Designing a minibinder against a Moraxella Imm8 family immunity protein

Target sequence: MKAQLKAIIVEEISEALSELHPKPLGEFALDLRLVIGVDGKIGGDDFYLTICTPAYLSQLADECYDVMGCSYLIVNHFDYNKIKQIIERYICYATGDSWYQLAMQIGTFARWEFDNYFENN

Starting binder, 74 residues: PPHRRRRKLVVKDADGRAYIAEVDRETGELVSAYIAEDGHALELIERLATNTATFAQLDANGNVVQTVTITVEQ

Folding the sequences together gives this model.
Amino acid sequence: MKAQLKAIIVEEISEALSELHPKPLGEFALDLRLVIGVDGKIGGDDFYLTICTPAYLSQLADECYDVMGCSYLIVNHFDYNKIKQIIERYICYATGDSWYQLAMQIGTFARWEFDNYFENN
Amino acid sequence: PPHRRRRKLVVKDADGRAYIAEVDRETGELVSAYIAEDGHALELIERLATNTATFAQLDANGNVVQTVTITVEQ
């Protein structure tokens, strides 16, 4: 069973991601919503990943004291095609017999929407 | 969380273009859609049924570039 990237969505921009050209070496962060599901099936779950620069993380750490280093992809400049290829490569590493097994592995680099089934009742 | 309320489904048109359709889990209502290739959000312009609506792709000036009617099978 293999996972597949179905879409990359950014709710805060009005243009296609492929046409976005943020200034390089600046402070930017772009919160991605990744729709990922089983290859050959139409369903998908949301996974969250922040694309950012080192300068953004440095400023965030100054303002908040700390940054837990999960679910960030750090780049020096925005390149849609490279970022998509990197995401697809990391998704491709996941192997398993169920969607849960795939989602847990993907969850090590992108926050799965269901990763907080949290409370012991 | 709000995202757990929606199913996300790949739907293709007659030309094979893929969209992400989002359906409310409780009501079955088709609530939003995106072009899968580039994540471009579509605007709902007409509801035909709970699971069926027509969406518009808008350009930066708000002009309609195309429309697509999406139906999510139960």

The site spans target strand residues K6, A7, I9, R33, V35, D45 and D46, along with nearby loops. The binder's first strand makes backbone hydrogen bonds to target I42 and G44, while its second and third strands lay side chains against the target's strands. All structures and binding effects here are computed, not measured.

Every change is made in the binder. Each design is compared with the template, meaning the best design so far.

1. What happens with E22→A and E37→I? The design is predicted to bind much worse. In the template, binder E22 forms a salt bridge with target R33, which alanine cannot do. Binder E37 reaches target Y80 through a backbone hydrogen bond, so its side chain's role is less clear. The new design has no reliable placement on the target, and the lost charge pair is only a plausible cause.

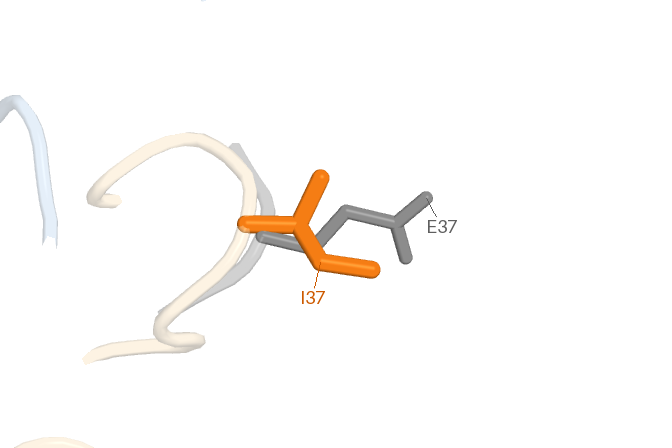
E37→I is laid onto the template's pose with no target residue near enough to draw; close-ups show old side chains in gray, new ones in orange and target residues in blue. Only one of the repeated predictions is pictured each time, with dashes for its possible hydrogen bonds; the text follows the consensus of the predictions, so the two can differ.

2. How do E22→Y and Y34→V fare? Predicted binding is far worse. Both original residues engage target R33, E22 by charge and Y34 by a hydrogen bond, and Y34 also rests against target I9. Tyrosine at 22 is uncharged, and valine at 34 is short and cannot hydrogen-bond through its side chain. The binder's position becomes uncertain, perhaps because R33 loses its partners.

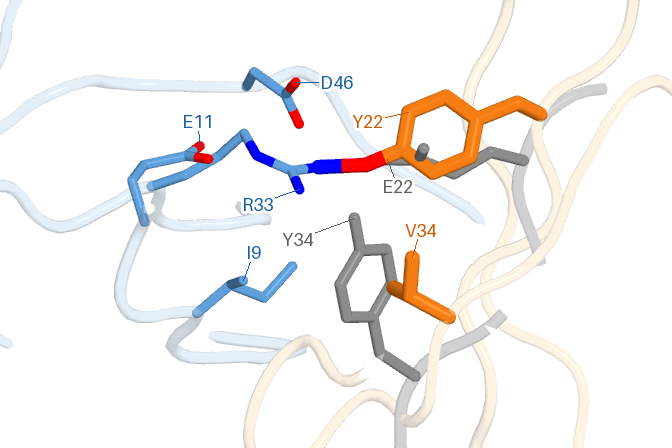
Y34→V and E22→Y are shown with target I9, E11, R33 and D46.

3. What about I20→V with A21→P? This pair is predicted to bind much worse. Binder I20 fits against target K6, A7 and V35, and valine offers less surface to do so. A21 has no lasting target contact, but proline lacks the backbone NH that strands use for pairing and may distort the second strand. No dependable pose emerges to separate these effects.

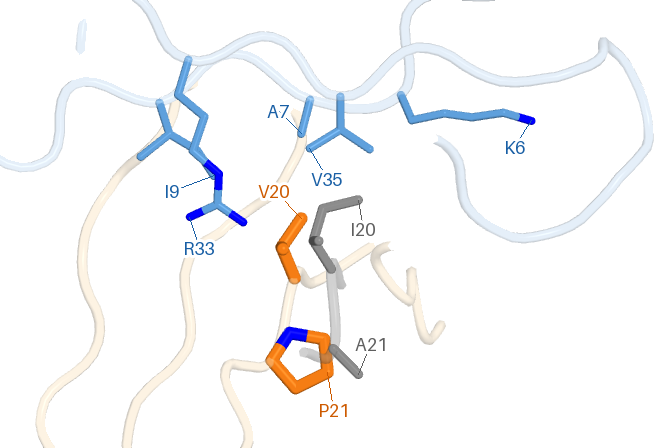
I20→V and A21→P appear with target K6, A7, I9, R33 and V35.

4. What follows from H40→Q and E43→R? The design is predicted to bind better. Binder H40 only grazes target S14, E15 and A16, whereas Q40 settles against E15 and A16. A flexible, polar glutamine may follow this loop more easily than a ring does. Position 43 makes no steady contact before or after, though its charge reversal could act at a distance. Neither change is tested alone, and both enter the template.

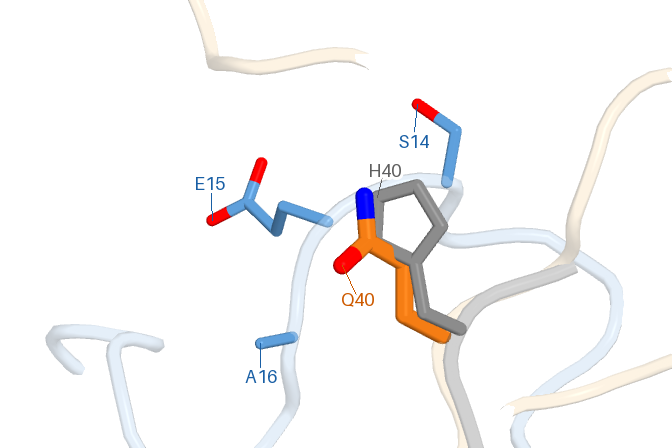
H40→Q is shown beside target S14, E15 and A16.

5. How does the new template respond to K8→Y and E37→S? It is predicted to bind far worse. Binder K8 lies along target D45 and D46, forms salt bridges with D46 and E113, and pairs its backbone with G44. Tyrosine brings a bulky, neutral ring to this acidic patch. That seems a likelier problem than serine at 37, which could in principle keep the backbone bond to target Y80, but the resulting pose is too uncertain to tell.

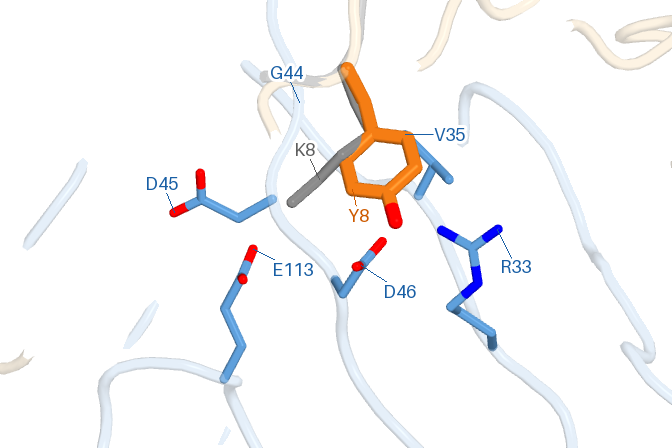
K8→Y is laid onto the template's pose near target G44, D45, D46 and E113.

6. What do L9→K and E22→P do? They make predicted binding much worse, with no trustworthy pose. Binder L9 makes a hydrophobic contact with target I42, and lysine puts a charge there. Proline at 22 removes the salt bridge to target R33 and constrains the backbone of a strand. Either could account for the loss.

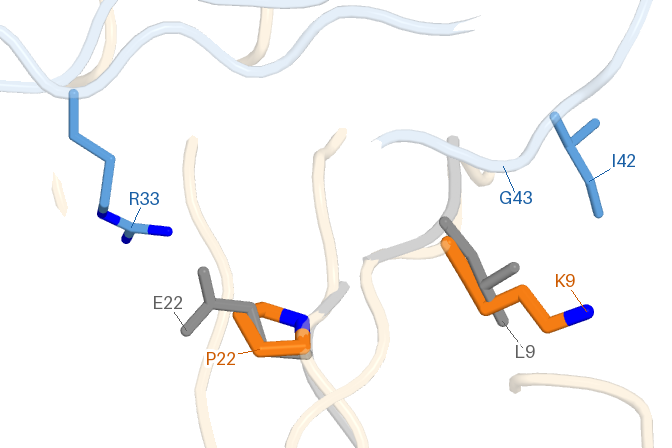
L9→K and E22→P are overlaid on the template's pose with target R33, I42 and G43.

7. What comes of K8→H with Y34→L? Again the design is predicted to bind much worse. Histidine is shorter than lysine and mostly neutral, so it is a poor substitute opposite target D46 and E113. Leucine might still cover target I9, but it cannot supply the hydrogen bonds that Y34 makes to target E11 and R33 in this template. The model finds no convincing arrangement for the pair of proteins.

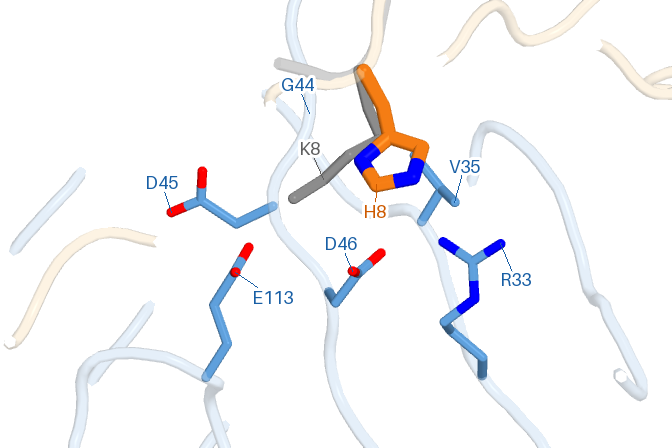
K8→H is placed on the template's pose near target R33, D45, D46 and E113.

8. How do H3→Y and E22→N compare with the template? Binding is predicted to be far worse. Binder H3 only brushes target D46, Y48 and E113, so it has little obvious contact to lose. Asparagine at 22 is polar, but shorter than glutamate and without its charge for target R33. The pose is unresolved, leaving each change's share unknown.

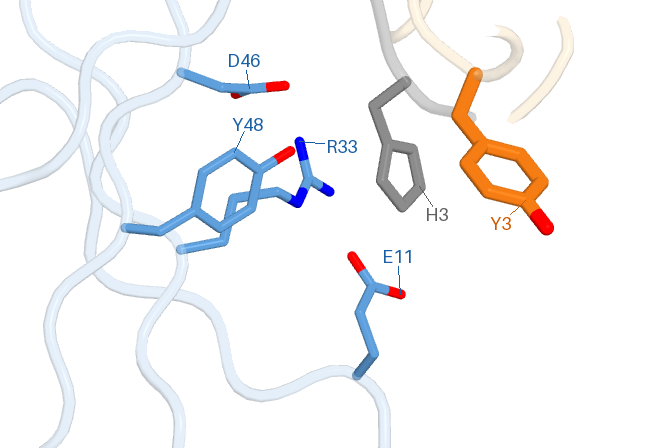
H3→Y is laid onto the template's pose with target E11, R33, D46 and Y48.

9. And H3→Y together with A36→V? This design, too, is predicted to bind much worse. Y3 holds no steady contact where histidine had faint ones, and V36 skims target K6 and A7 just as alanine does. These small differences do not explain so large a drop.

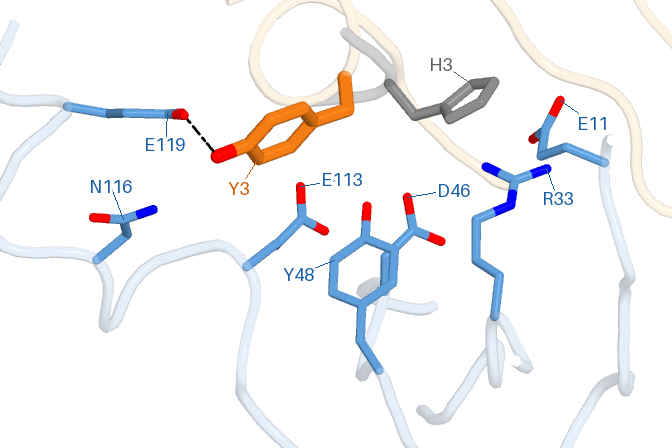
H3→Y is shown with nearby target residues including D46, Y48 and E113.

10. What if H3→Y comes with G39→A? Predicted binding is much worse, and the binder has no well-defined position. Binder G39 sits in a loop at the edge of target I8 and I9. Glycine can adopt backbone angles that alanine resists, which may matter here. However, all three designs containing Y3 fare poorly, so the tyrosine is also a suspect.

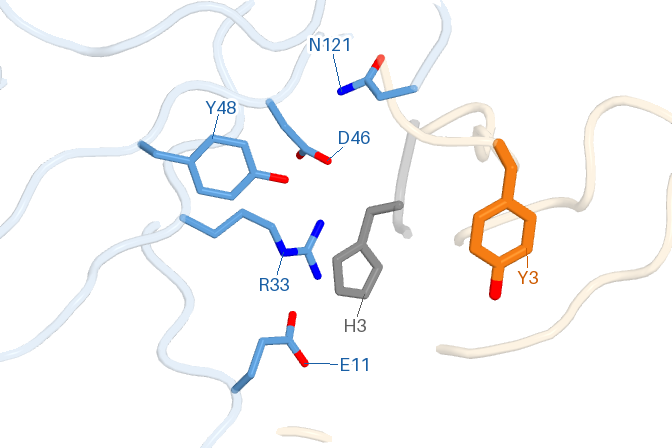
H3→Y is overlaid on the template's pose near target E11, R33, D46 and Y48.

11. What is the effect of P1→S and I20→L? The design is predicted to bind better. Position 1 has no steady target contact with either residue. L20 keeps isoleucine's contacts with target A7 and V35 but trades K6 for I9, so its different branching may suit this hydrophobic patch. Elsewhere, binder K8 gains contact with target V35, and binder A41 settles against target S14 with a backbone hydrogen bond. Binder V10 loses its packing against target I42, and binder Y34 its bond to target E11. The gain belongs to the two changes jointly, and both join the template.

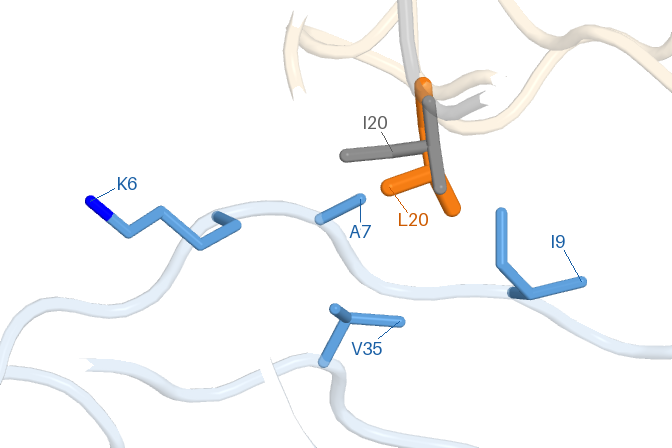
I20→L is shown with target K6, A7, I9 and V35.

12. How does this template take K8→M and E37→P? It is predicted to bind far worse. Methionine has roughly lysine's length but no charge to pair with target D46 and E113. Proline restricts the loop at 37, whose backbone now hydrogen-bonds to target Y80 and K84. With no credible pose, either change could be responsible.

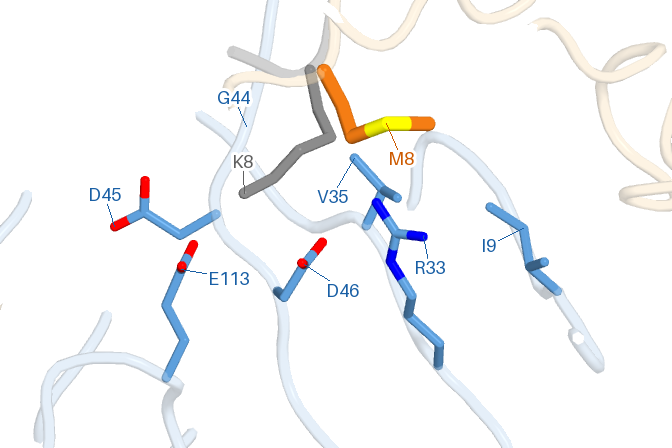
K8→M appears with target residues including V35, D45, D46 and E113.

13. What about S1→K with K8→Y? The prediction is much worse binding and an uncertain placement. Binder S1 has no stable contact to give up, while tyrosine again removes the charge facing target D46 and E113. A lysine added at the chain's tip does not compensate, suggesting that where the positive charge sits matters more than the binder's total charge.

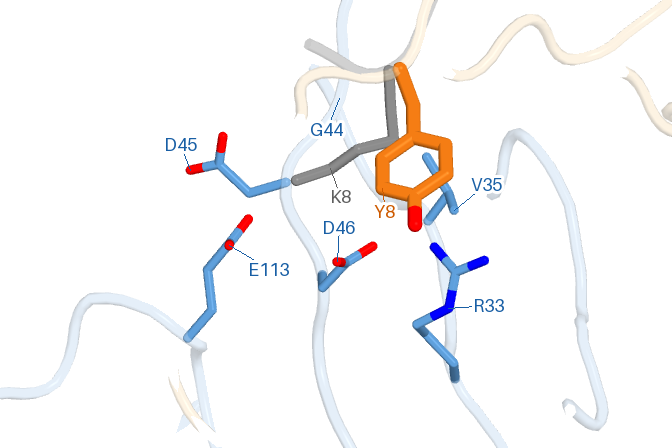
K8→Y is laid onto the template's pose beside target V35, D45, D46 and E113.

14. Where do L20→I and A41→R lead? The design is predicted to bind about as well as the template, which stays in place. I20 returns to target K6, A7 and V35. R41 forms a salt bridge with target E11 but gives up alanine's packing and backbone bond with target S14. Binder V10 and Y34 recover their lost contacts, binder S1 bonds to target Y48, and binder K8 leaves target V35. Gains and losses may cancel, and isoleucine appears workable at 20 in this company.

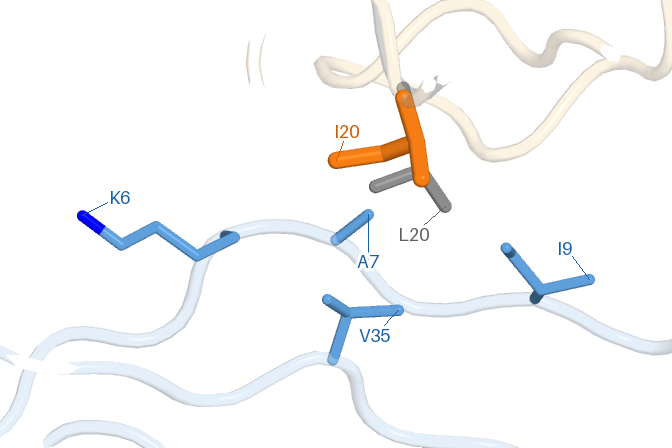
L20→I is shown against target K6, A7, I9 and V35.

15. What happens with E22→K and R25→A? Binding is predicted to be much worse. Lysine replaces the attraction to target R33 with a like charge, while alanine removes only a glancing contact with target F114. Repulsion is the more natural explanation, although no reliable pose is available to confirm it.

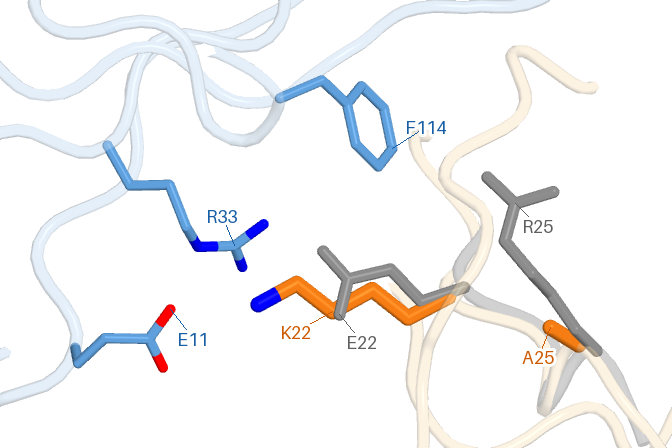
E22→K and R25→A are placed on the template's pose with target E11, R33 and F114.

16. How do L9→I and E22→H fare? The design is predicted to bind worse. Binder I9 keeps the contact with target I42. H22 lies against target R33 and hydrogen-bonds to it, but the salt bridge is gone. New hydrogen bonds from binder S1 to target Y48 and binder H3 to target E11 do not make up the difference, and binder K8 loses contact with target D45. A neutral partner may satisfy R33 only in part.

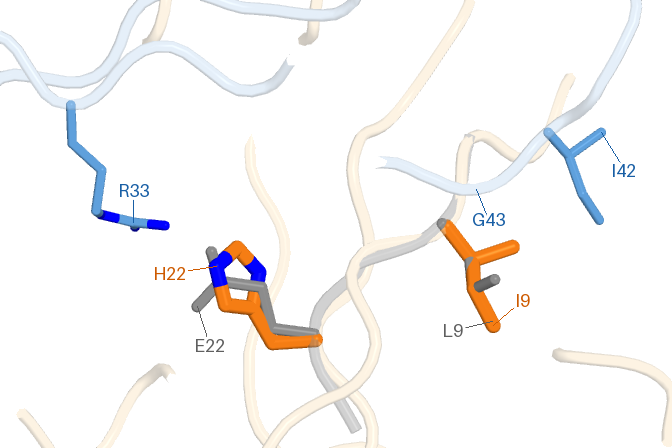
L9→I and E22→H are shown with target R33, I42 and G43.

17. What results from E22→D and G39→P? The design is predicted to bind far worse. D22 keeps the salt bridge to target R33, and P39 presses against target I8, I9 and L17, making firmer contact than glycine. The surrounding loop rearranges, however. Binder D38 exchanges its backbone bond with target L17 for bonds to S18, and binder Q40 leaves target E15 and A16 for a bond to the S14 backbone. Proline may force an unfavorable loop shape, or the shorter aspartate may strain the salt bridge.

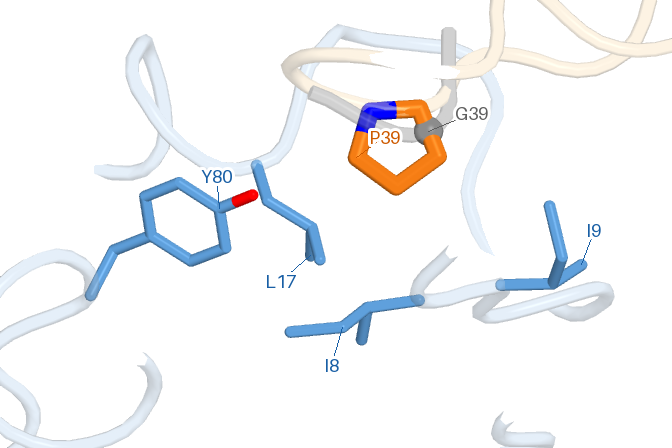
G39→P is shown with target I8, I9, L17 and Y80.

The best design is number 11, which carries P1→S, I20→L, H40→Q and E43→R. It is predicted to bind far better than the starting binder, and its interface is modelled with confidence.

Final sequence: SPHRRRRKLVVKDADGRAYLAEVDRETGELVSAYIAEDGQALRLIERLATNTATFAQLDANGNVVQTVTITVEQ

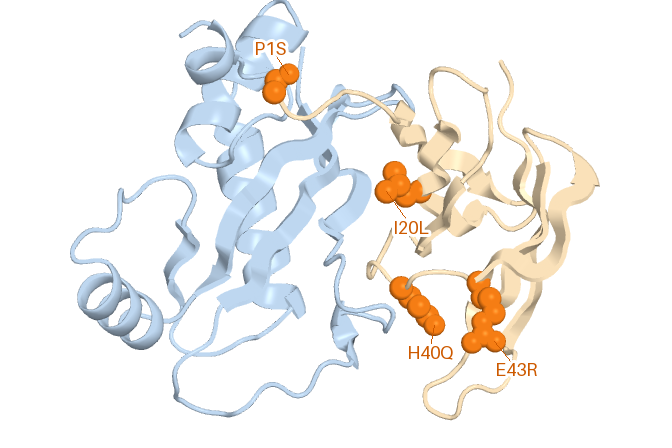
The final complex has the target in pale blue, the binder in pale orange and the side chains that differ from the start as orange spheres.

What does this target want from a binder? Because changes come in pairs, the evidence for any single position is indirect. The predictions most consistently favor lysine at binder position 8, facing target D46 and E113, and glutamate at 22, facing target R33. Every design that replaces either is predicted to bind worse.

Around these charges, the predictions favor a first strand whose backbone pairs with target G44 and I42, with a hydrophobic residue at 9 against I42. Position 20 suits leucine or isoleucine over target A7 and V35, and tyrosine at 34 covers target I9. The binder loop from 37 to 41 does best with glycine at 39, glutamine at 40 against target E15 and A16, and its backbone able to reach target S14, L17, Y80 and K84.

The predictions argue against losing either key charge, putting a charge at 9 or tyrosine at 3, and introducing proline into the second strand or the contact loop.